# Designing a minibinder for a pyruvate kinase C-terminal domain-containing protein

An arginine on a loop, distant in sequence from the rest of the site, offers a positive charge beside a mostly helical surface. That surface belongs to our target, a pyruvate kinase C-terminal domain-containing protein. Every structure and binding outcome here is computed, not measured.

Target sequence: MAPSARRWRLHHHQRQEETMADTEVRTVYYDTPGKQHTSRTLALAKQRADDLGISTVRVATTPGATGVIATTQFVDQQVIVITHAAGFREPNSQELTAENREAIEAAGGRILTCQHALGGISRAVREKWGTYAIDEFVAQTLRIFGEGTKVCVEIALMAADAGLVSVGEPCLAIAGTGRGADTAVVLTPVNVKSFFDLRVHEVLAKPRLA

Starting binder: DEEMEERIEEVEEEIEELEEAVENGSASPEELEERVNKLFFSLYDLYAETDDDEKEEVIEQLMIELVYIRQEIKEMQ

Co-folded model of the target and the binder:
């Protein structure tokens, strides 16, 4: 029986109704961004993954703690942990520690380290010539919804182009404004070439003003 | 602060007790799994509450220890 439509007849009661009504999902809007929300963000995402039968979760991590937490909490899902590209901060460097890498893999997670979907050569162009390229405009547009939202979309594209997830199936993407997680979305990923077919279906949590 | 340090020390102590229980077989795998899950959630809360890099690193190391303890428990089953 549709919960909000009083004019509906009781015929929905007689058999599992095929008329799918609107979906109502609570969104948590945090007063501040930051890692203090990591446990709650992951719990909200875990509950929704279970409710929807989602089997794959993508998590951005920088030093690795969020990746360890995610892989230990999402025991029924395949967790893909996305790091910064090698050399993001300094040549030949990676912020993910060996210890966190081992723990993520021991817990059954997979790790992706590769070029960022929304910032590769575009950043080099900006640094050398002071001009912005299309990738950076796309990234800034997504940042209207928060840094974590932009990262969630970015890591979904990266995992799809790495062949680690099937496009066309809903998944969780989890990210933050820095260390930790403060943003979680349900989305259907695409390959980067098909970017404008990507759909964000639900926002489970994000900073309200950032 | 001092309250946070005490909470971390309590978790460290509970992890040591858990390790002993796994080594001597004094509890069922089901009981051990429940204790592991409670400790993970305690560490998640501590991680969220601290902005001290030194405490954060300790909490991360404790989570890593629990990952390996949980693997050991799974091998018992």
């Amino acid at each position: 029986m549709a919960p909000s439509a009083r004019r509906w007849r009781l015929h929905h009661h007689q058999r599992q109704e095929e008329t799918m009504a609107d979906t109502e999902v609570r969104t948590v809007y945090y007063d501040t961004p930051g890692k203090q929300h990591t446990s709650r963000t992951l719990a909200l995402a875990k509950q929704r993954a279970d409710d929807l039968g989602i089997s794959t979760v993508r998590v951005a991590t920088t030093p690795g703690a969020t990746g360890v937490i995610a892989t230990t909490q999402f025991v029924d899902q395949q967790v893909i942990v996305i790091t910064h590209a090698a050399g993001f901060r300094e040549p030949n460097s990676q912020e993910l520690t060996a210890e966190n890498r081992e723990a993520i893999e021991a817990a059954g997670g997979r790790i992706l380290t590769c070029q960022h979907a929304l910032g590769g050569i575009s950043r080099a162009v900006r640094e050398k010539w002071g001009t912005y390229a299309i990738d950076e405009f796309v990234a800034q547009t997504l940042r209207i919804f928060g840094e974590g939202t932009k990262v969630c979309v970015e890591i979904a594209l990266m995992a799809a182009d790495a062949g680690l997830v099937s496009v066309g199936e809903p998944c969780l993407a989890i990210a933050g404004t820095g260390r930790g997680a403060d943003t979680a979305v349900v989305l259907t990923p695409v390959n980067v070439k098909s970017f404008f077919d990507l759909r964000v279906h639900e926002v489970l949590a994000k900073p309200r003003l950032a | 602060d001092e309250e946070m340090e005490e909470r971390i020390e309590e978790v460290e102590e509970e992890i040591e007790e858990l390790e002993e229980a796994v080594e001597n077989g004094s509890a069922s795998p089901e009981e051990l799994e429940e204790r592991v899950n409670k400790l993970f959630f305690s560490l998640y809360d501590l991680y969220a509450e601290t902005d001290d890099d030194e405490k954060e690193e300790v909490i991360e190391q404790l989570m890593i220890e629990l990952v390996y303890i949980r693997q050991e428990i799974k091998e018992m089953q």

The 77-residue binder faces the target with helices 2 and 3. Each variant mutates the baseline, the best design so far, and replaces it only if predicted to bind better.

## 1. Y44R and Y47F

Problem: Is the binder weaker or stronger with Y44R and Y47F?

Solution: Weaker, the prediction says. In the baseline, both helix 2 tyrosines pack against target I69, and Y44 hydrogen-bonds to target T72. The variant cannot be placed reliably, but arginine may suit this partly nonpolar patch poorly.

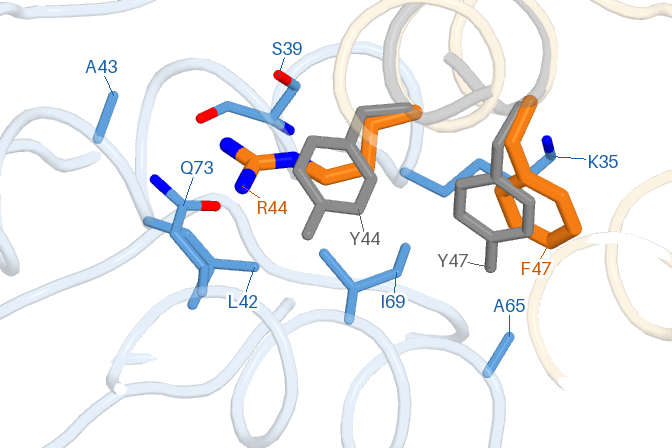
Y44R and Y47F overlaid on the earlier pose near target K35, I69 and Q73, with old side chains gray, new ones orange and target residues blue. Throughout, dashed lines are the polar contacts of just the one model drawn; only those that persist from model to model count as bonds in the text.

## 2. V67I and Y68E

Problem: Do V67I and Y68E gain affinity?

Solution: No, predicted affinity falls. On helix 3, V67 rests on target A103, A106 and A107, while Y68 grazes target E102. The new pose is uncertain, though E68 might repel that glutamate.

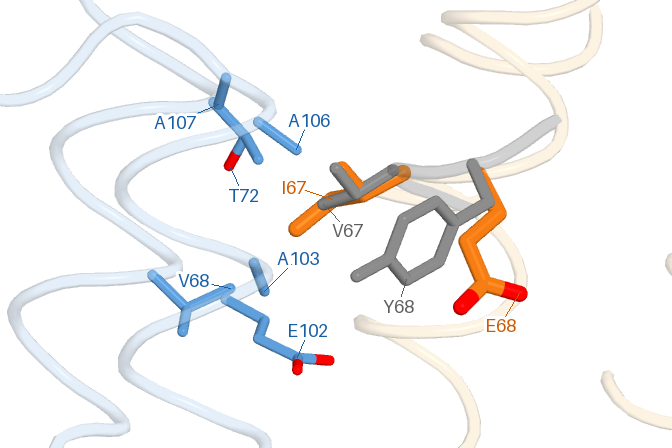
V67I and Y68E overlaid on the earlier pose near target E102, A103 and A106.

## 3. F40L, A48S and R70S

Problem: After F40L, A48S and R70S, how does binding compare with the baseline?

Solution: It is predicted to be comparable. In the baseline, F40 packs on target T72, R70 bonds to that residue's backbone, and A48 touches target Q36. With no dependable pose, contacts cannot explain the tolerance.

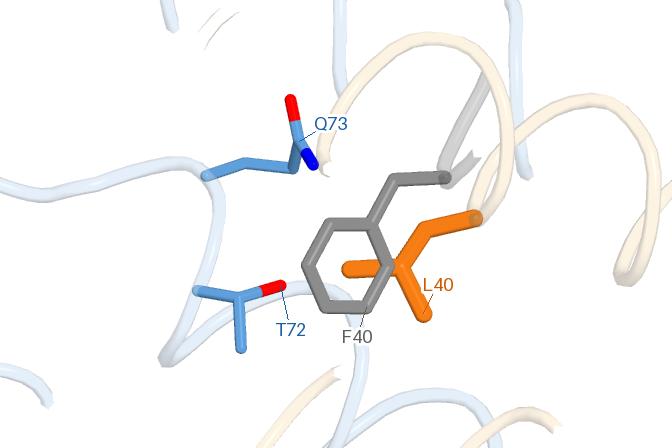
F40L beside target T72 and Q73.

## 4. Y44D, E56L and I64V

Problem: What do Y44D, E56L and I64V mean for binding?

Solution: Reduced binding, as modelled. The pose is unresolved, but aspartate lacks Y44's ring, leucine cannot make E56's salt bridges to target K35 and R179, and valine shortens the side chain facing target E99 and A103. Any could contribute.

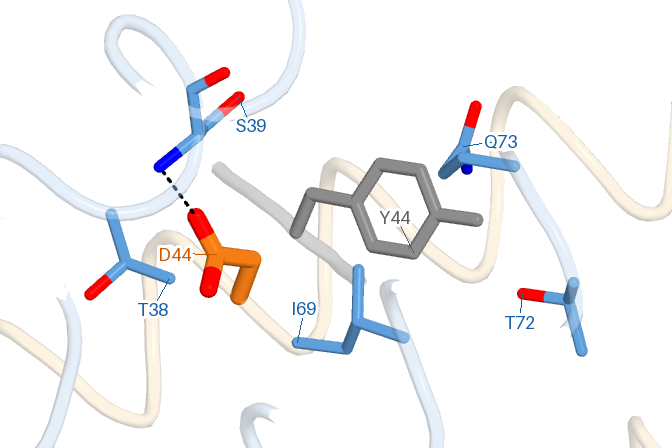
Y44D near target S39, I69 and T72.

## 5. F41Y, D45V and E60Q

Problem: What would you expect from F41Y, D45V and E60Q?

Solution: Expect stronger binding, probably. On helix 3, Q60 keeps the packing against target A65 and adds a hydrogen bond to target N100, a natural partner for an amide. Positions 41 and 45 go from glancing contact to nothing steady. Q60 is the plausible contributor, though it is not tested alone. This becomes the baseline.

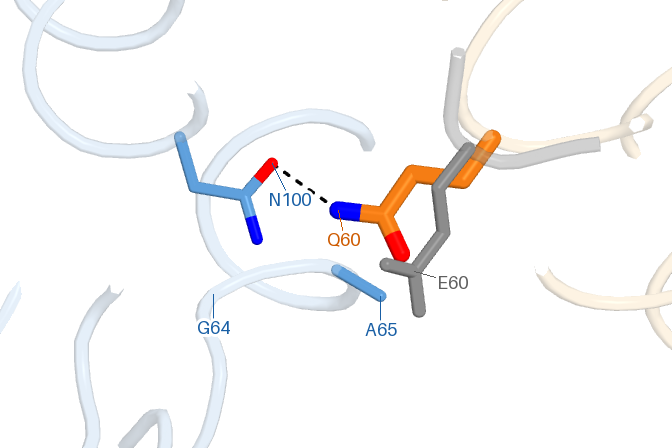
E60Q beside target A65 and N100.

## 6. A27G and A48D

Problem: Would ordering A27G with A48D give you a better binder?

Solution: Yes, a far better one by prediction. Where A48 only touches target Q36, D48 also packs on target T38 and S39, hydrogen-bonding to their backbone and the serine side chain. Aspartate is well suited to exposed backbone NH groups near the start of a helix, which likely explains the gain. Loop position 27 makes no steady contact either way. Both mutations carry forward.

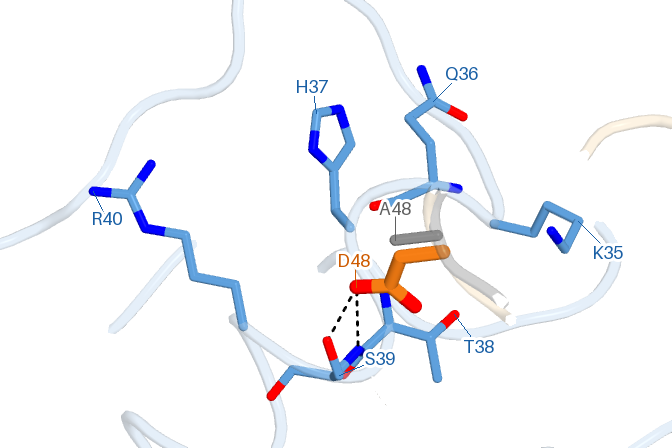
A48D among target Q36, T38, S39 and R40.

## 7. F40T and V45S

Problem: Weaker or stronger with F40T and V45S?

Solution: Much weaker, as computed. T40 hardly reaches target T72, and S45 loses a faint contact with target S39. Binder R70 and Y68 release target T72 and A106, although D53 gains a salt bridge to target R179. Threonine may be too small to replace the ring.

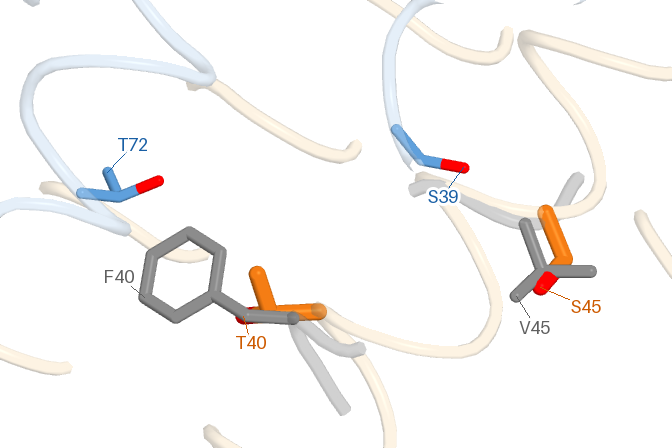
F40T and V45S near target S39 and T72.

## 8. Y47H and V67L

Problem: Are Y47H and V67L affinity-raising mutations?

Solution: No, modelled affinity drops sharply. H47 keeps its backbone bond to target K35 but stops packing against target K35 and A65. L67 trades target A106 for T72. The smaller, more polar histidine probably fills its space poorly, though leucine may share the blame.

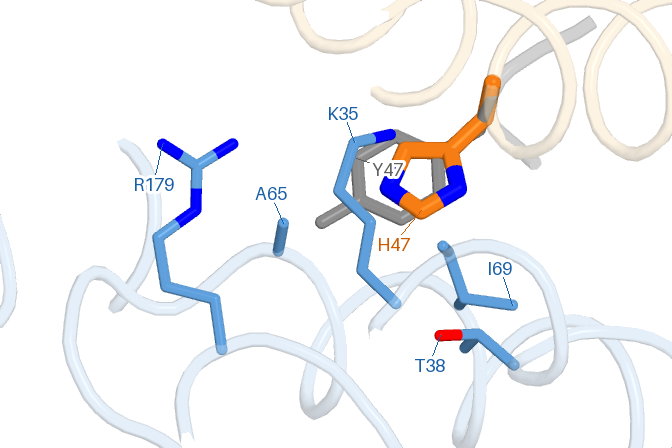
Y47H near target K35, T38, A65 and I69.

## 9. Y47F and R70I

Problem: Following Y47F and R70I, how does the binder compare with the baseline?

Solution: It is predicted to bind far worse. F47 retains tyrosine's contacts, while I70 loses the bond to target T72's backbone. Binder V67 shifts from target A107 to A103, and Y68 leaves target A106. The contacts do not settle which mutation is responsible.

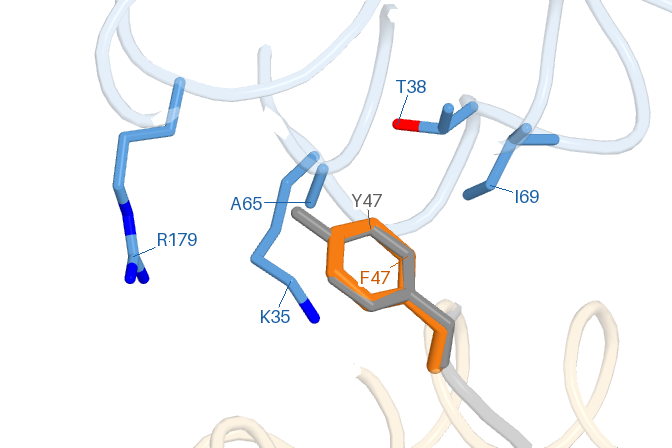
Y47F near target K35, T38, A65 and I69.

## 10. V45L and I64M

Problem: How would you summarise the effect of V45L and I64M?

Solution: Reduced binding is predicted. L45 still only brushes target S39. M64 keeps target A103 but swaps E99 for E102, and binder Q61 loses its hydrogen bond to target E99. New contacts from binder M63 and Y68 apparently do not compensate. The stiffer isoleucine may hold helix 3 in better register.

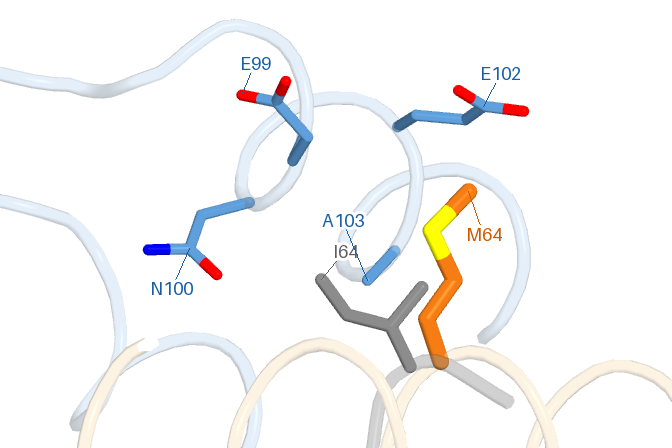
I64M near target E99, E102 and A103.

## 11. M63F and V67I

Problem: What should happen with M63F and V67I?

Solution: Stronger binding is likely. F63 sets a ring against target I69, where methionine packs in the baseline, and I67 keeps target A107 while exchanging A106 for T72. Binder Y44 gains packing on target S39 and further hydrogen bonds at S39 and T72, although R70's bond disappears.

The bulkier pair may seat the helices more snugly, and both carry forward. In hindsight, Y68E looks the likelier liability in variant 2.

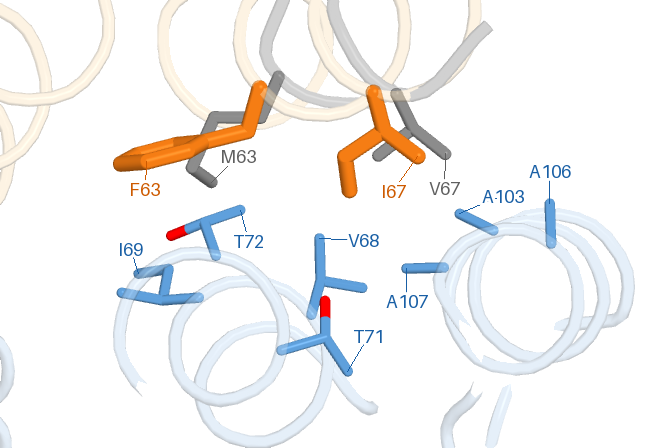
M63F and V67I near target I69, T72 and A107.

## 12. F40L, D48E and Y68K

Problem: Would ordering F40L, D48E and Y68K improve on what you have?

Solution: No, the prediction is far worse, with no trustworthy pose. The rings facing target T72 and A106 are gone. Baseline D48 now bonds to the backbone of target S39 and R40, and glutamate's extra carbon may overshoot that position. F40L also appears in the neutral variant 3, so suspicion leans toward the other two.

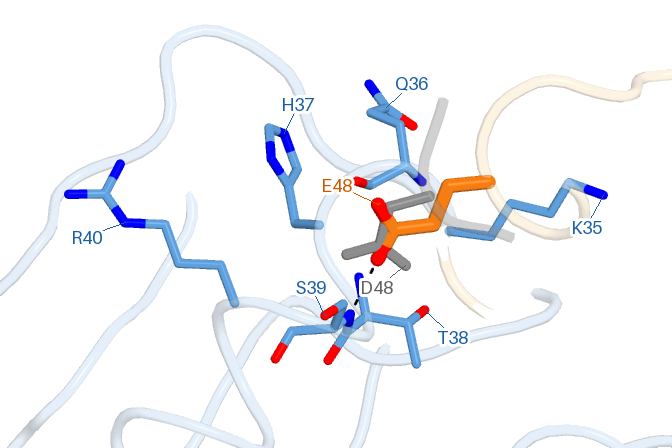
D48E near target Q36, S39 and R40.

## 13. Y44W, Y47D and I64M

Problem: Do Y44W, Y47D and I64M leave the binder weaker or stronger?

Solution: Far weaker, by prediction, and no clear pose emerges. Tryptophan lacks Y44's hydroxyl and may crowd target T72, while D47 would bring charge toward target A65 and I69. I64M again alters the side chain against target E99 and A103.

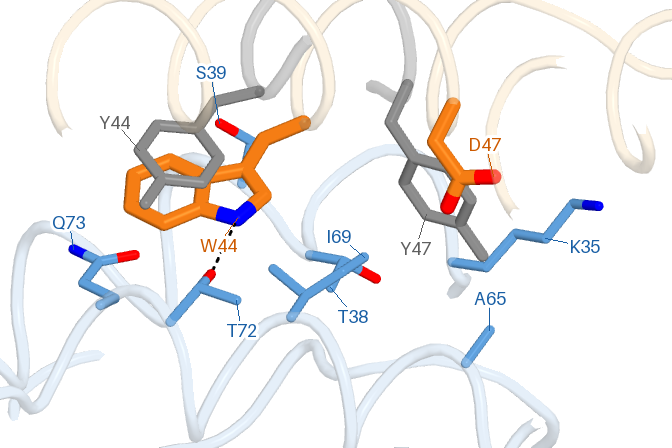
Y44W and Y47D near target K35, I69 and T72.

## 14. E56R, Q61E and F63R

Problem: Is affinity gained with E56R, Q61E and F63R?

Solution: No, computed affinity falls steeply. The pose is uncertain, but each charge looks misplaced. R56 would meet target K35 and R179 with like charge, as would E61 at target E99, and R63 would confront nonpolar target I69.

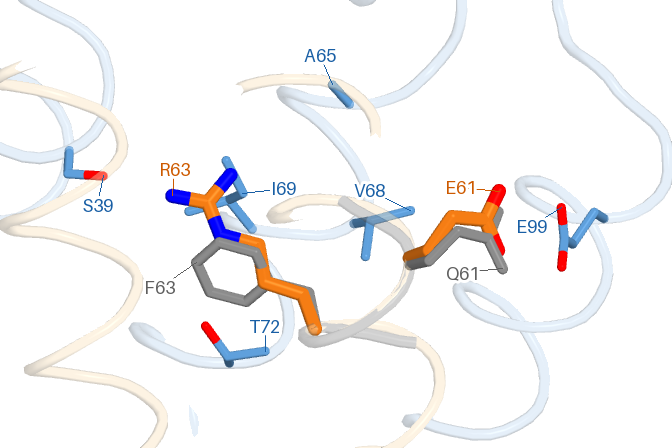
F63R and Q61E overlaid on the earlier pose near target I69 and E99.

## 15. E17A and Y68F

Problem: With E17A and Y68F, where does the binder stand against the baseline?

Solution: Predicted binding is comparable. Position 17, on helix 1, has no steady target contact. F68 extends its packing from target A106 to E102 and A103, while binder I67 loses target A107. These changes may cancel, and the baseline stays.

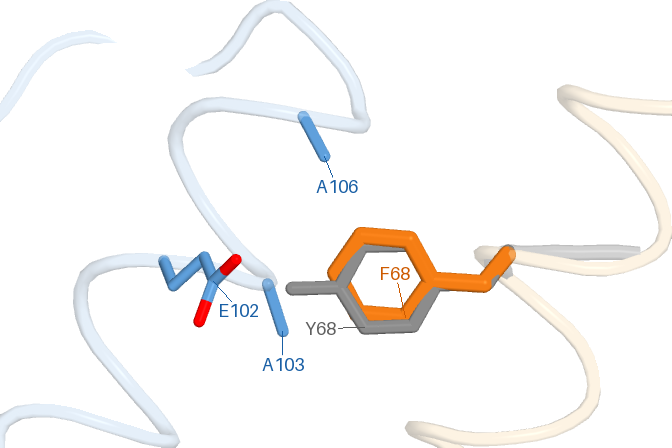
Y68F beside target E102, A103 and A106.

## 16. K38A and Y68F

Problem: What is the binding consequence of K38A and Y68F?

Solution: Essentially unaltered, as modelled. Binder position 38, on helix 2, makes no lasting contact, and F68 repeats the same exchange. Together, these two variants suggest Y68's hydroxyl is dispensable.

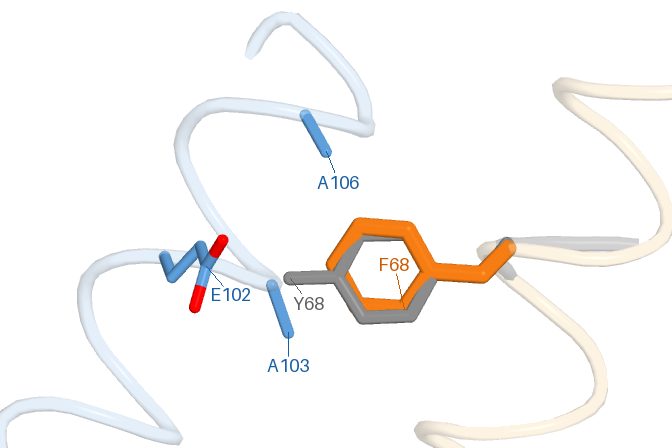
Y68F against target E102, A103 and A106.

## 17. Y44Q and D53E

Problem: What do you anticipate from Y44Q and D53E?

Solution: Expect much weaker binding. E53 preserves the salt bridge to target R179, but Q44 keeps only target I69, giving up tyrosine's contacts with target S39, T72 and Q73. Binder D48 also loses its bond to target R40's backbone. Losing the tyrosine is the likelier cause.

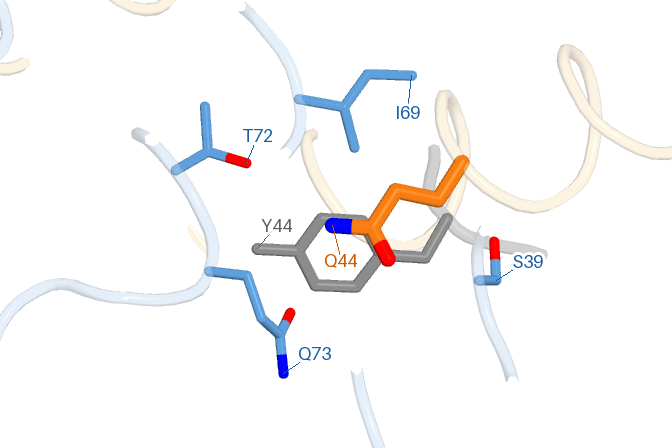
Y44Q near target S39, I69, T72 and Q73.

## The resulting design

Variant 11 is the best overall, carrying A27G, F41Y, D45V, A48D, E60Q, M63F and V67I. It is predicted to bind far better than the start, with a confidently modelled interface.

Final binder: DEEMEERIEEVEEEIEELEEAVENGSGSPEELEERVNKLFYSLYVLYDETDDDEKEEVIQQLFIELIYIRQEIKEMQ

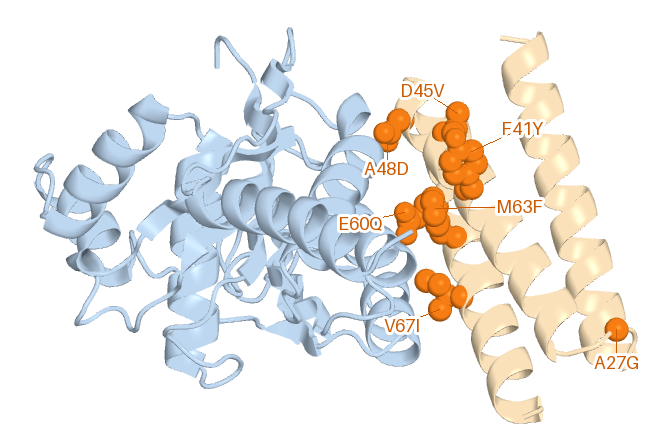
The final complex, with the target pale blue, the binder pale orange and side chains that differ from the start as orange spheres.

## What this target wants

On helix 2, the predictions favor tyrosines at 44 and 47, which cover target I69 and hydrogen-bond at target T72 and K35. Every variant replacing either fares worse. They also favor a short acid, D48, against the backbone around target S39, with F40 resting on target T72.

On helix 3, they favor hydrophobic F63, I64 and I67 over target I69, A103 and A107, and either tyrosine or phenylalanine at 68. Acids at 53 and 56 complement target R179 and K35, while amides at 60 and 61 pair with target N100 and E99.

Because mutations arrive in groups, these preferences remain inferences. The predictions argue against charges on the nonpolar patch, like charges facing each other, methionine at 64, and lengthening the acid at 48.